User: The target is glutamine amidotransferase Rv2859c from Peptoniphilus.

Target sequence: MKPIIGISVNSLRDISQNDVGQIGVEGQDWQLIAADYIRAVERNGGIPILIPNIKTIEDMRTVLDKIDGLLLSGGHDVNPRTYNERNSGKAGKFDNLRDHEEIFMTEYALEKDIPFLGICRGLQILNVTLGGSIHQDLPSAGFPAHSMSNSLRNEPSHELKVLEDTPLFDIFKREEIWTNSYHHQGINELGKGLKKAALSEEGLVEAVYLDDKKFALAVQWHPEMMYDDKEMNMIFEKFIDACK

Starting nanobody, numbered sequentially along the chain: EVQLLESGGGLVQPGGSLRLSCAASGRTLSDYALGWFRQAPGKGREFVATIRPFAITTYYGDSVKGRFTISRDNSKNTAYLQMNSLRAEDTAVYYCAADEYFPDDFSDEDEWEYWGQGTQVTVSS

This is the structural model for those sequences.
């Protein structure tokens, strides 16, 4: 039986019809996700289900009791209030409800040892859930830009160092990989228990994991967009295998 | 609906400690967001602390961070606020709050539906 993988979604408010392909009505709210996440789960042996923004804590818990694995998708910047910092003025848009829901989803998944994969924002949510912090704007913190549109979304644009003796090294079997990069924030202080799995050339943490769980891995890049890369798909394959 | 009853308030000297309790009845707290607010005389309610159901994530108001610790014991259907290094400015009625929805802004008192009657904390030499 294929495992059911719950995928978190974005909430977009007051959206122009032009921004959603002329469907709905002007100014309508939407909950949506890039199809890349759905396809990545499907092609790697999971059954994707979208987890909408569910306001009631009891109902969210009920949904989480019915999935075999949790995939936190990318999206808006995490509000600095969730890691006890003031807004620097450099962060992009926030989604406070999504922040609180995903922190709860993460807490629950870790407590119940539900396999967890976090992508981009999902890495940052995992980190802040465990008490870590985020560089609110990488250029302002002295890092190079990490939002790289130099290639197609499925093609790499920068190099990362994969650390030995980590789950990522078990997948890639080498210290140097190339990934896409579409983020202006990154991990500052690591949350409790998180271990580094990959670093950028300048030392920014690009992947983390927990070694006391069946599977808990998060990456700062977008492997779901790299649909034709066999090794990037192995990230999803390993995640889904842990859900069986 | 959940009903909340605070206890543990009292008179304490500056630098002292108190532990507040919030006992819930009617519903289990495991499906609720929990928070503590306080109200000094002549002022509005001020956010103090919040804790999520599984006790991993807590948030504190700036004026109490590092001195206060929120916790919950779901088996006893009770939330706690440990207050250390108390100051005169901490004198207030302390309220436990709960809500069945994820708060959009947990520091906004209007996001919380259920409230206890409050317990007085007085910090005085």
């Amino acid at each position: 039986m294929k495992p059911i993988i719950g995928i978190s979604v974005n909430s977009l408010r007051d959206i122009s019809q032009n921004d959603v392909g002329q469907i709905g009505v002007e100014g309508q709210d939407w909950q949506l996700i890039a199809a890349d996440y759905i396809r990545a789960v499907e092609r790697n042996g999971g059954i994707p289900i979208l987890i909408p923004n569910i306001k009631t804590i009891e109902d969210m818990r009920t949904v989480l009791d019915k999935i075999d694995g949790l995939l936190l998708s990318g999206g808006h910047d995490v509000n600095p209030r969730t890691y006890n910092e003031r807004n620097s003025g450099k962060a992009g848009k926030f989604d406070n409800l999504r922040d609180h829901e995903e922190i709860f989803m993460t807490e629950y998944a870790l407590e119940k040892d539900i396999p967890f994969l976090g992508i981009c924002r999902g890495l940052q949510i995992l980190n802040v859930t465990l008490g870590g912090s985020i560089h609110q704007d990488l250029p302002s913190a002295g890092f190079p830009a990490h939002s790289m549109s130099n290639s197609l979304r499925n093609e790499p644009s920068h190099e990362l160092k994969v650390l030995e003796d980590t789950p990522l090294f078990d997948i890639f079997k080498r210290e140097e990989i190339w990934t896409n990069s579409y983020h202006h924030q990154g991990i500052n202080e690591l949350g409790k228990g998180l271990k580094k799995a990959a670093l950028s050339e300048e030392g920014l943490v690009e992947a983390v994991y927990l070694d006391d769980k069946k599977f808990a891995l998060a990456v700062q890049w977008h492997p779901e967009m790299m649909y034709d890369d066999k090794e990037m798909n192995m990230i999803f394959e390993k995640f889904i295998d842990a859900c069986k | 609906e959940v009903q909340l009853l605070e206890s543990g308030g009292g008179l304490v000297q500056p630098g002292g400690s108190l532990r507040l309790s919030c006992a819930a009845s009617g519903r289990t707290l495991s499906d609720y967001a929990l928070g503590w607010f306080r109200q000094a005389p002549g002022k509005g309610r001020e956010f103090v602390a919040t804790i999520r159901p599984f006790a991993i994530t807590t948030y504190y108001g700036d004026s109490v961070k590092g001195r206060f610790t929120i916790s919950r014991d779901n088996s006893k259907n009770t939330a706690y606020l440990q207050m250390n290094s108390l100051r005169a400015e901490d004198t207030a009625v302390y309220y436990c709050a709960a809500d069945e929805y994820f708060p959009d802004d947990f520091s906004d008192e209007d996001e919380w539906e259920y409230w206890g009657q409050g317990t007085q904390v007085t910090v005085s030499s």

All structures and binding effects here are inferred by computation, not observed in experiments.

What do Ile56→His and Phe106→Trp do together in the nanobody?

Advisor: This variant is expected to be a weaker binder than its parent, the starting design. In the parent, Ile56 in CDR2 rests against the target's Glu107, and Phe106 in CDR3 against its Arg81 and His100. The variant has no reliable placement, so the added polarity at 56 and bulk at 106 are both suspects.

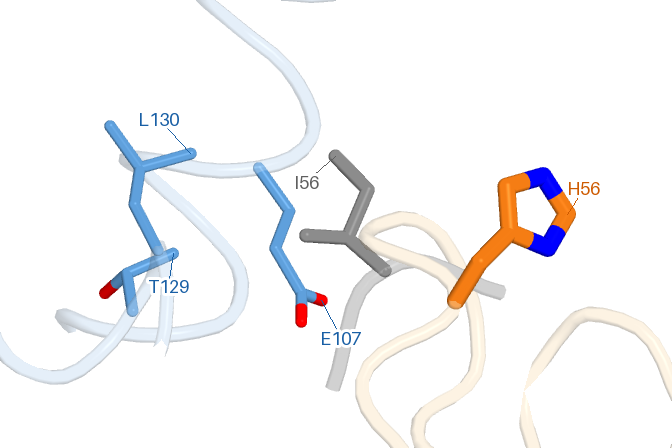
Ile56→His near the target's Glu107, Thr129 and Leu130, with the old side chain gray, the new one orange and target residues blue. Only one of the repeated predictions is pictured each time, with dashes for its possible hydrogen bonds; the text goes by what most predictions agree on, which may be fewer bonds.

User: What about Phe102→Leu with Phe106→Gln?

Advisor: The pair is expected to give a weaker binder, with no dependable pose. Phe102 in CDR3 normally forms a backbone hydrogen bond with the target's Lys55 and nestles among its Lys55, Thr56, Ile57, Met60, His100, Glu101 and Phe104. Two aromatic rings disappear together, so their effects can't be separated.

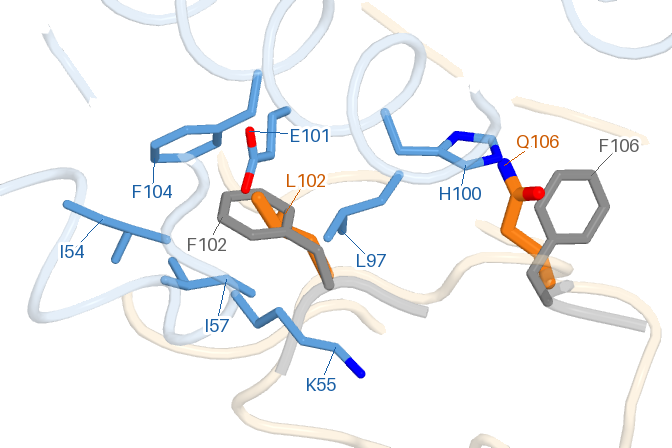
Phe102→Leu and Phe106→Gln with the target's Lys55, Ile57, His100 and Phe104.

User: And Phe102→Leu alone?

Advisor: A much weaker binder is expected, again without a clear pose. Leucine is hydrophobic too, but probably can't fill the space as a flat ring does. The contacts don't explain why it fares worse alone than in the pair.

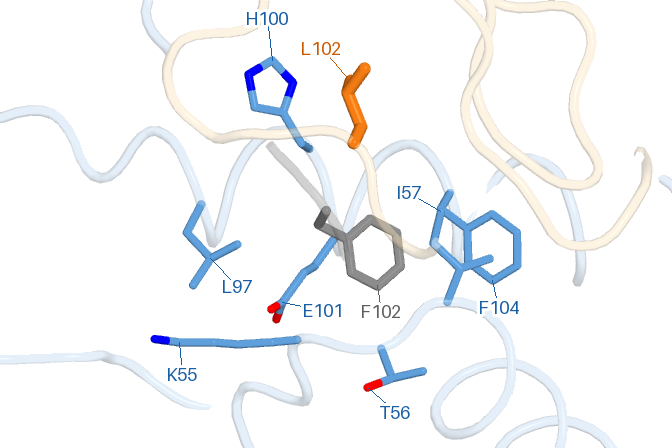
Phe102→Leu beside the target's Lys55, Ile57 and Phe104.

User: How does Ile56→Tyr fare?

Advisor: It is expected to be a weaker binder. Isoleucine's contact with the target's Glu107 gives way to an uncertain binding arrangement. A large ring may fit poorly where a compact aliphatic group sits.

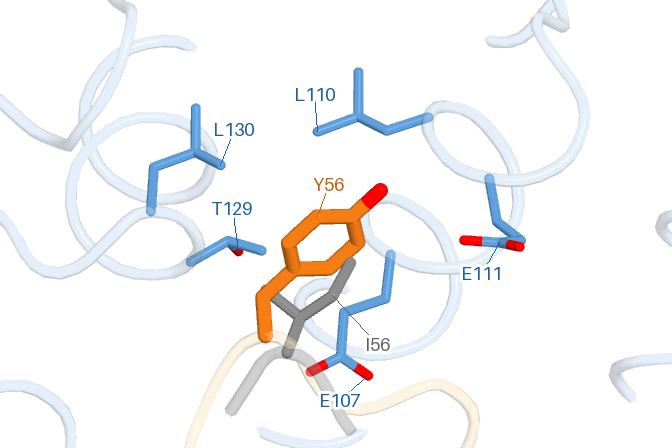
Ile56→Tyr near the target's Glu107, Leu110 and Glu111.

User: What happens with Phe102→Gly?

Advisor: Expect a weaker binder, whose position on the target is unresolved. Glycine has no side chain to meet the target's Ile57, Met60 and Phe104, and it may loosen the loop. Why it costs less than leucine alone is unclear.

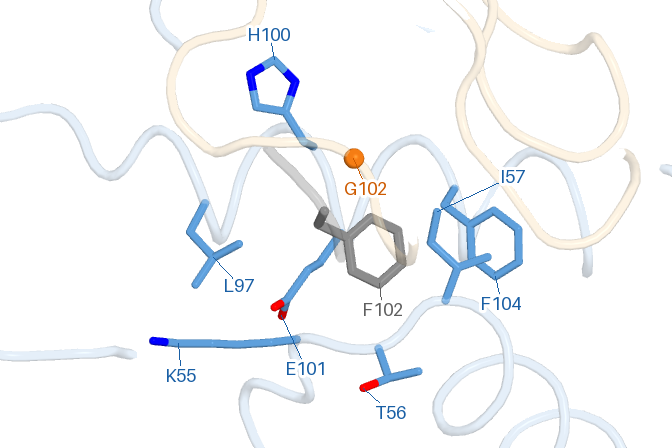
Phe102→Gly beside the target's Ile57, His100 and Phe104.

User: How about Arg52→Asn with Ile56→Pro?

Advisor: These CDR2 substitutions are expected to make a much weaker binder. The parent's Arg52 hydrogen-bonds to the target's His100 and lies along its Ile103 and Glu107, while Ile56 also touches Glu107. No trustworthy complex emerges. Proline could distort the loop, but this variant doesn't isolate it.

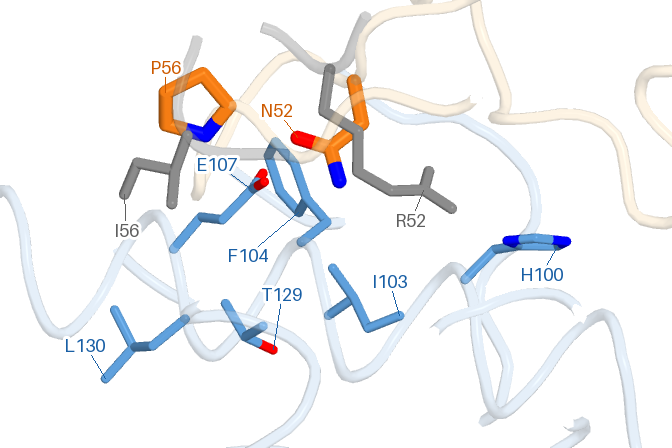
Arg52→Asn and Ile56→Pro with the target's His100, Ile103 and Glu107.

User: What do Pro53→Tyr and Phe54→Trp do?

Advisor: The expected result is a far weaker binder. In the parent's CDR2, both residues touch the target's Phe104, and Phe54 also reaches its Tyr108 and Glu111. The variant finds no convincing pose. Two bulkier side chains may crowd this helix face, or losing proline may reshape the loop.

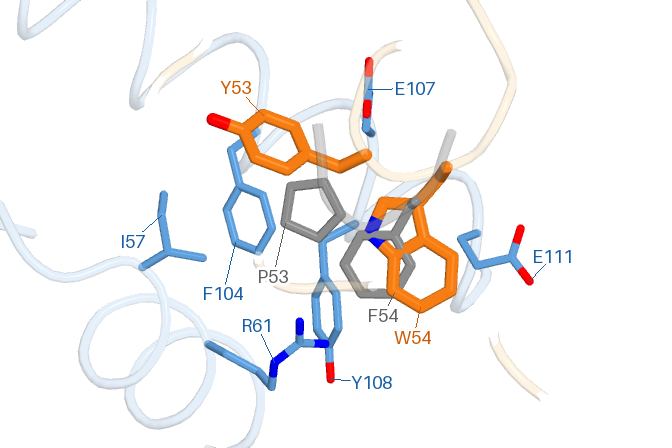
Pro53→Tyr and Phe54→Trp near the target's Phe104, Tyr108 and Glu111.

User: And Asp104→Arg?

Advisor: That variant is expected to be a much weaker binder, with its placement in doubt. Asp104 in CDR3 only grazes the target's Asn96, Leu97 and His100, so lost contacts hardly account for it. A long, positive side chain may be unwelcome here or may disturb this acidic loop.

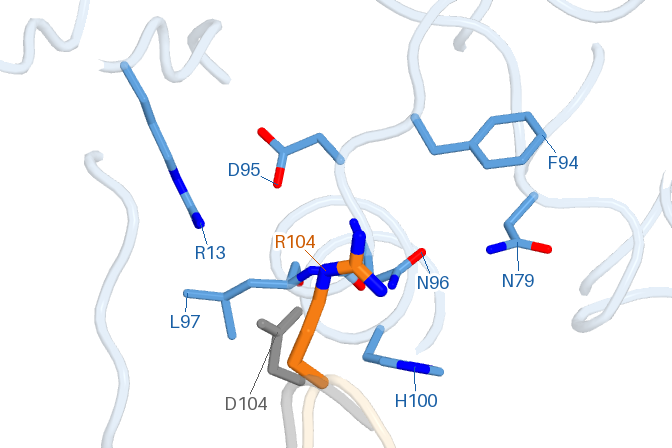
Asp104→Arg near the target's Asn96, Leu97 and His100.

User: What does Phe102→His do?

Advisor: It is expected to yield a far weaker binder, for which no reliable contacts can be given. Histidine keeps a flat ring, but a smaller, polar one, which probably suits the target's greasy Ile57, Met60 and Phe104 less well.

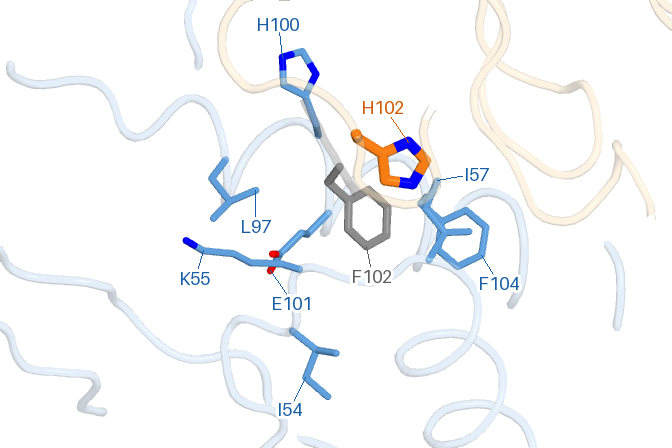
Phe102→His beside the target's Lys55, Ile57 and Phe104.

User: How does Glu100→Leu turn out?

Advisor: Here a much weaker binder is expected, and the pose is uncertain. Glu100 in CDR3 meets the target through a backbone hydrogen bond with Ile57. Leucine could in principle make the same bond, so an effect on loop shape is only a guess.

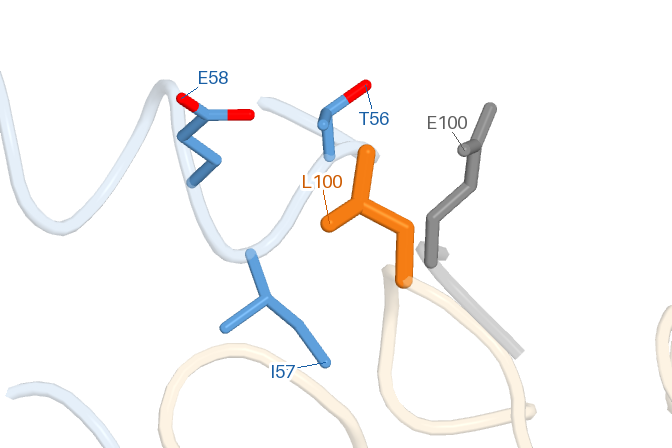
Glu100→Leu near the target's Thr56, Ile57 and Glu58.

User: What about Arg52→Asn with Tyr101→Glu?

Advisor: This variant is expected to be a stronger binder and becomes the parent. Asn52 gives up arginine's contacts with the target's His100 and Ile103 and hydrogen-bonds to its Glu107. In CDR3, Glu101 touches the target's Lys55, where tyrosine touches both Lys55 and Thr56. The nanobody's Pro103 also gains a backbone hydrogen bond to the target's His100.

A shorter residue at 52 may let CDR3 settle closer, and glutamate may suit the nearby lysine, but neither substitution can claim the gain alone. Asn52's presence here does make Pro56 the likelier culprit in the earlier pair.

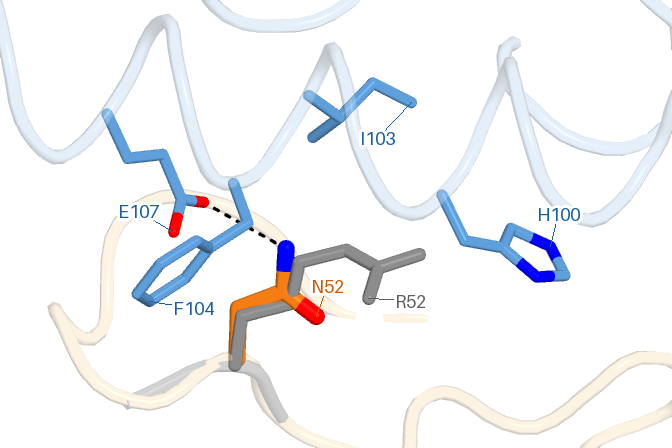
Arg52→Asn with the target's His100, Ile103, Phe104 and Glu107.

User: What does Phe102→Tyr do in this parent?

Advisor: It is expected to make a weaker binder. Tyr102 keeps the backbone bond to the target's Lys55 and touches its Ile57 and His100, but loses the packing with its Lys55, Thr56, Met60, Glu101 and Phe104. The hydroxyl seems to stop the ring from seating fully, so the parent keeps phenylalanine.

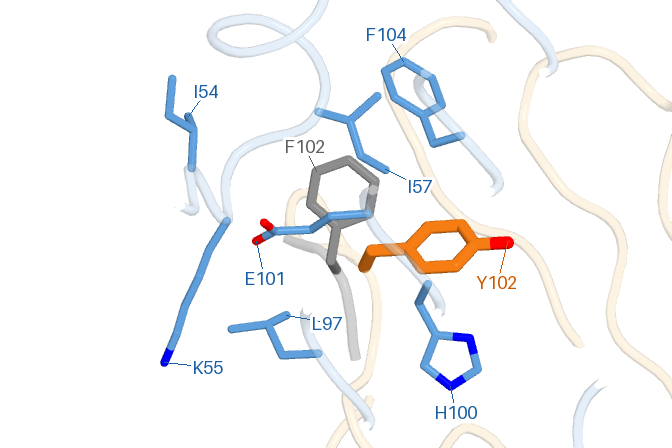
Phe102→Tyr beside the target's Ile57, His100 and Phe104.

User: And Asp31→Ala with Pro53→Ile?

Advisor: Together they are expected to produce a weaker binder. Ala31 in CDR1 still touches the target's Glu58 and avoids aspartate's like-charge encounter with it, but forfeits the salt bridge to its Arg61. Ile53 keeps contact with the target's Phe104 and adds Ile57. Losing the salt bridge or proline's rigidity could outweigh those benefits.

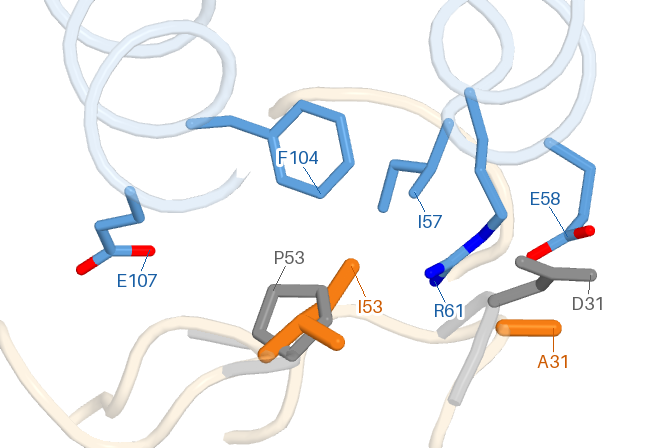
Asp31→Ala and Pro53→Ile near the target's Ile57, Glu58, Arg61 and Phe104.

User: How does Phe106→Tyr compare?

Advisor: It is expected to bind about as well as the parent, which stays unchanged. Tyr106 still lies against the target's His100 but no longer against its Arg81, and the nanobody's Phe102 loses touch with the target's Thr56. Those contacts appear dispensable, and this position seems to tolerate a hydroxyl.

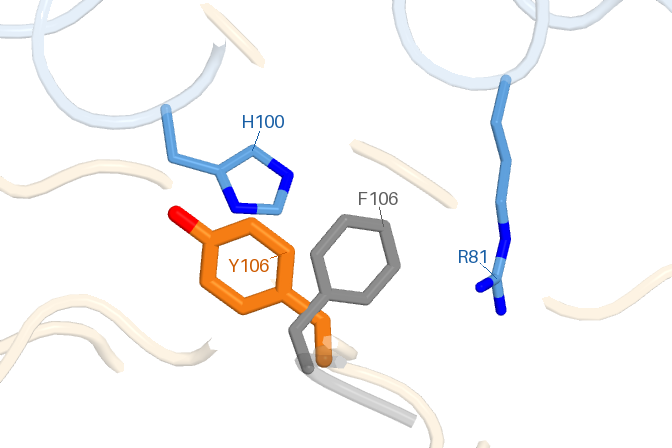
Phe106→Tyr with the target's Arg81 and His100.

User: What happens with Ser30→Arg?

Advisor: A stronger binder is expected, and Arg30 is carried forward. Serine at this CDR1 position has no consistent contact, whereas arginine lies against the target's Arg61. That brings two positive charges together, so the gain isn't fully explained. Arginines can stack, however, and the nanobody's neighboring Asp31 may offset the repulsion.

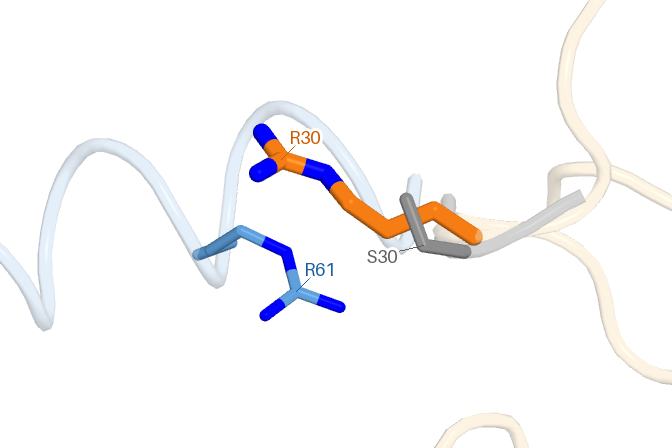
Ser30→Arg with the target's Arg61.

User: And Glu101→Ala in the nanobody?

Advisor: Essentially no change in binding is expected, so the parent keeps glutamate. Glu101 now rests against the target's Lys55 and Thr56, which alanine only brushes. This suggests that neither those contacts nor the negative charge contributes much, and it weakens the idea that attraction to Lys55 drives the earlier gain.

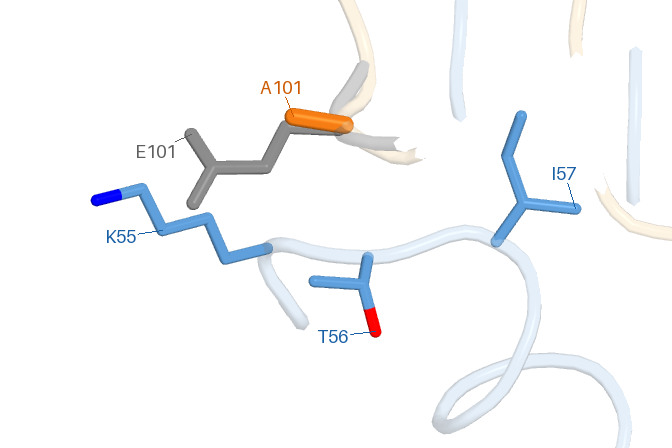
Glu101→Ala near the target's Lys55, Thr56 and Ile57.

User: What about Pro103→Leu?

Advisor: The variant is expected to be a stronger binder and replaces the parent. Leu103 in CDR3 keeps proline's backbone hydrogen bond to the target's His100. Elsewhere, the nanobody's Asp31 gains contact with the target's Ile57, while its Phe102 stops packing against Lys55. Leucine adds no clear contact of its own, so the benefit may come from a loop freed of proline's constraint.

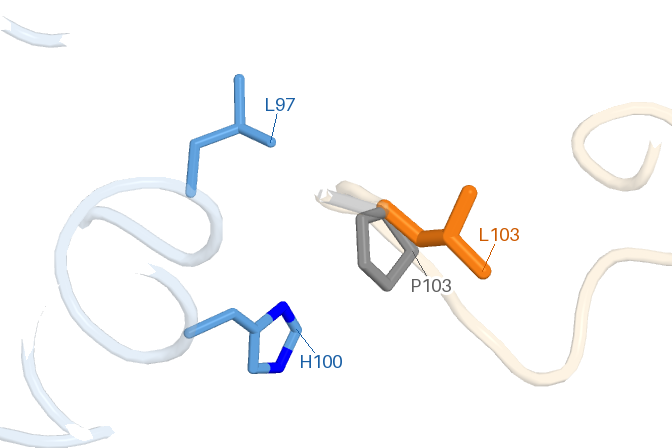
Pro103→Leu near the target's Leu97 and His100.

User: Which design comes out best overall?

Advisor: It is the one carrying Ser30→Arg, Arg52→Asn, Tyr101→Glu and Pro103→Leu. It is expected to be a much stronger binder than the starting nanobody, and its interface is predicted with confidence.

Final sequence: EVQLLESGGGLVQPGGSLRLSCAASGRTLRDYALGWFRQAPGKGREFVATINPFAITTYYGDSVKGRFTISRDNSKNTAYLQMNSLRAEDTAVYYCAADEEFLDDFSDEDEWEYWGQGTQVTVSS

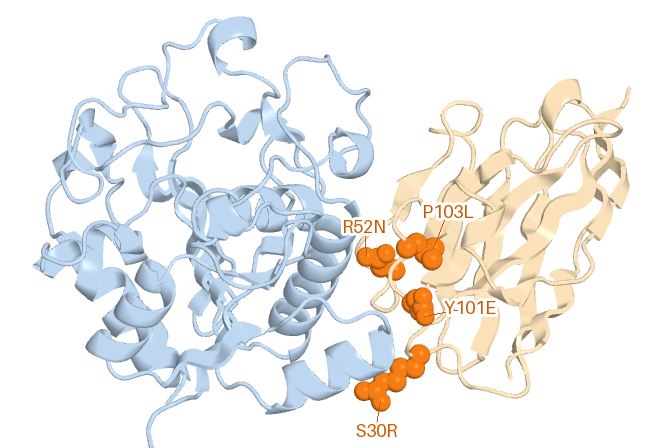
The whole final complex, with the target pale blue, the nanobody pale orange and side chains that differ from the start as orange spheres.

User: What does this target want from a binder?

Advisor: The predictions favor phenylalanine at nanobody position 102, seated against the target's Ile57, Met60 and Phe104, with leucine, glycine, histidine and tyrosine all expected to bind more weakly. Around it, the backbone of nanobody residues 100, 102 and 103 hydrogen-bonds to the target's Ile57, Lys55 and His100 respectively. Leucine is preferred to proline at 103, while 101 accepts glutamate or alanine.

In CDR2, the favored design uses the small polar Asn52 and Thr57 to hydrogen-bond to the target's Glu107. Its hydrophobic Pro53, Phe54 and Ile56 cover the helix from the target's Phe104 to Glu111. In CDR1, Asp31 forms a salt bridge with the target's Arg61, and Arg30 adds packing there.

Further along CDR3, Asp104 hydrogen-bonds to the target's Asn96, and Asp105 and Ser107 engage its Arg81. Either phenylalanine or tyrosine serves at 106, against the target's His100.

The predictions argue against replacing the nanobody's Phe102, and against leucine at 100, arginine at 104 or tyrosine at 56. More tentatively, since the evidence comes only from paired substitutions, they discourage histidine or proline at 56, extra bulk at 53 and 54, and giving up the salt bridge at 31.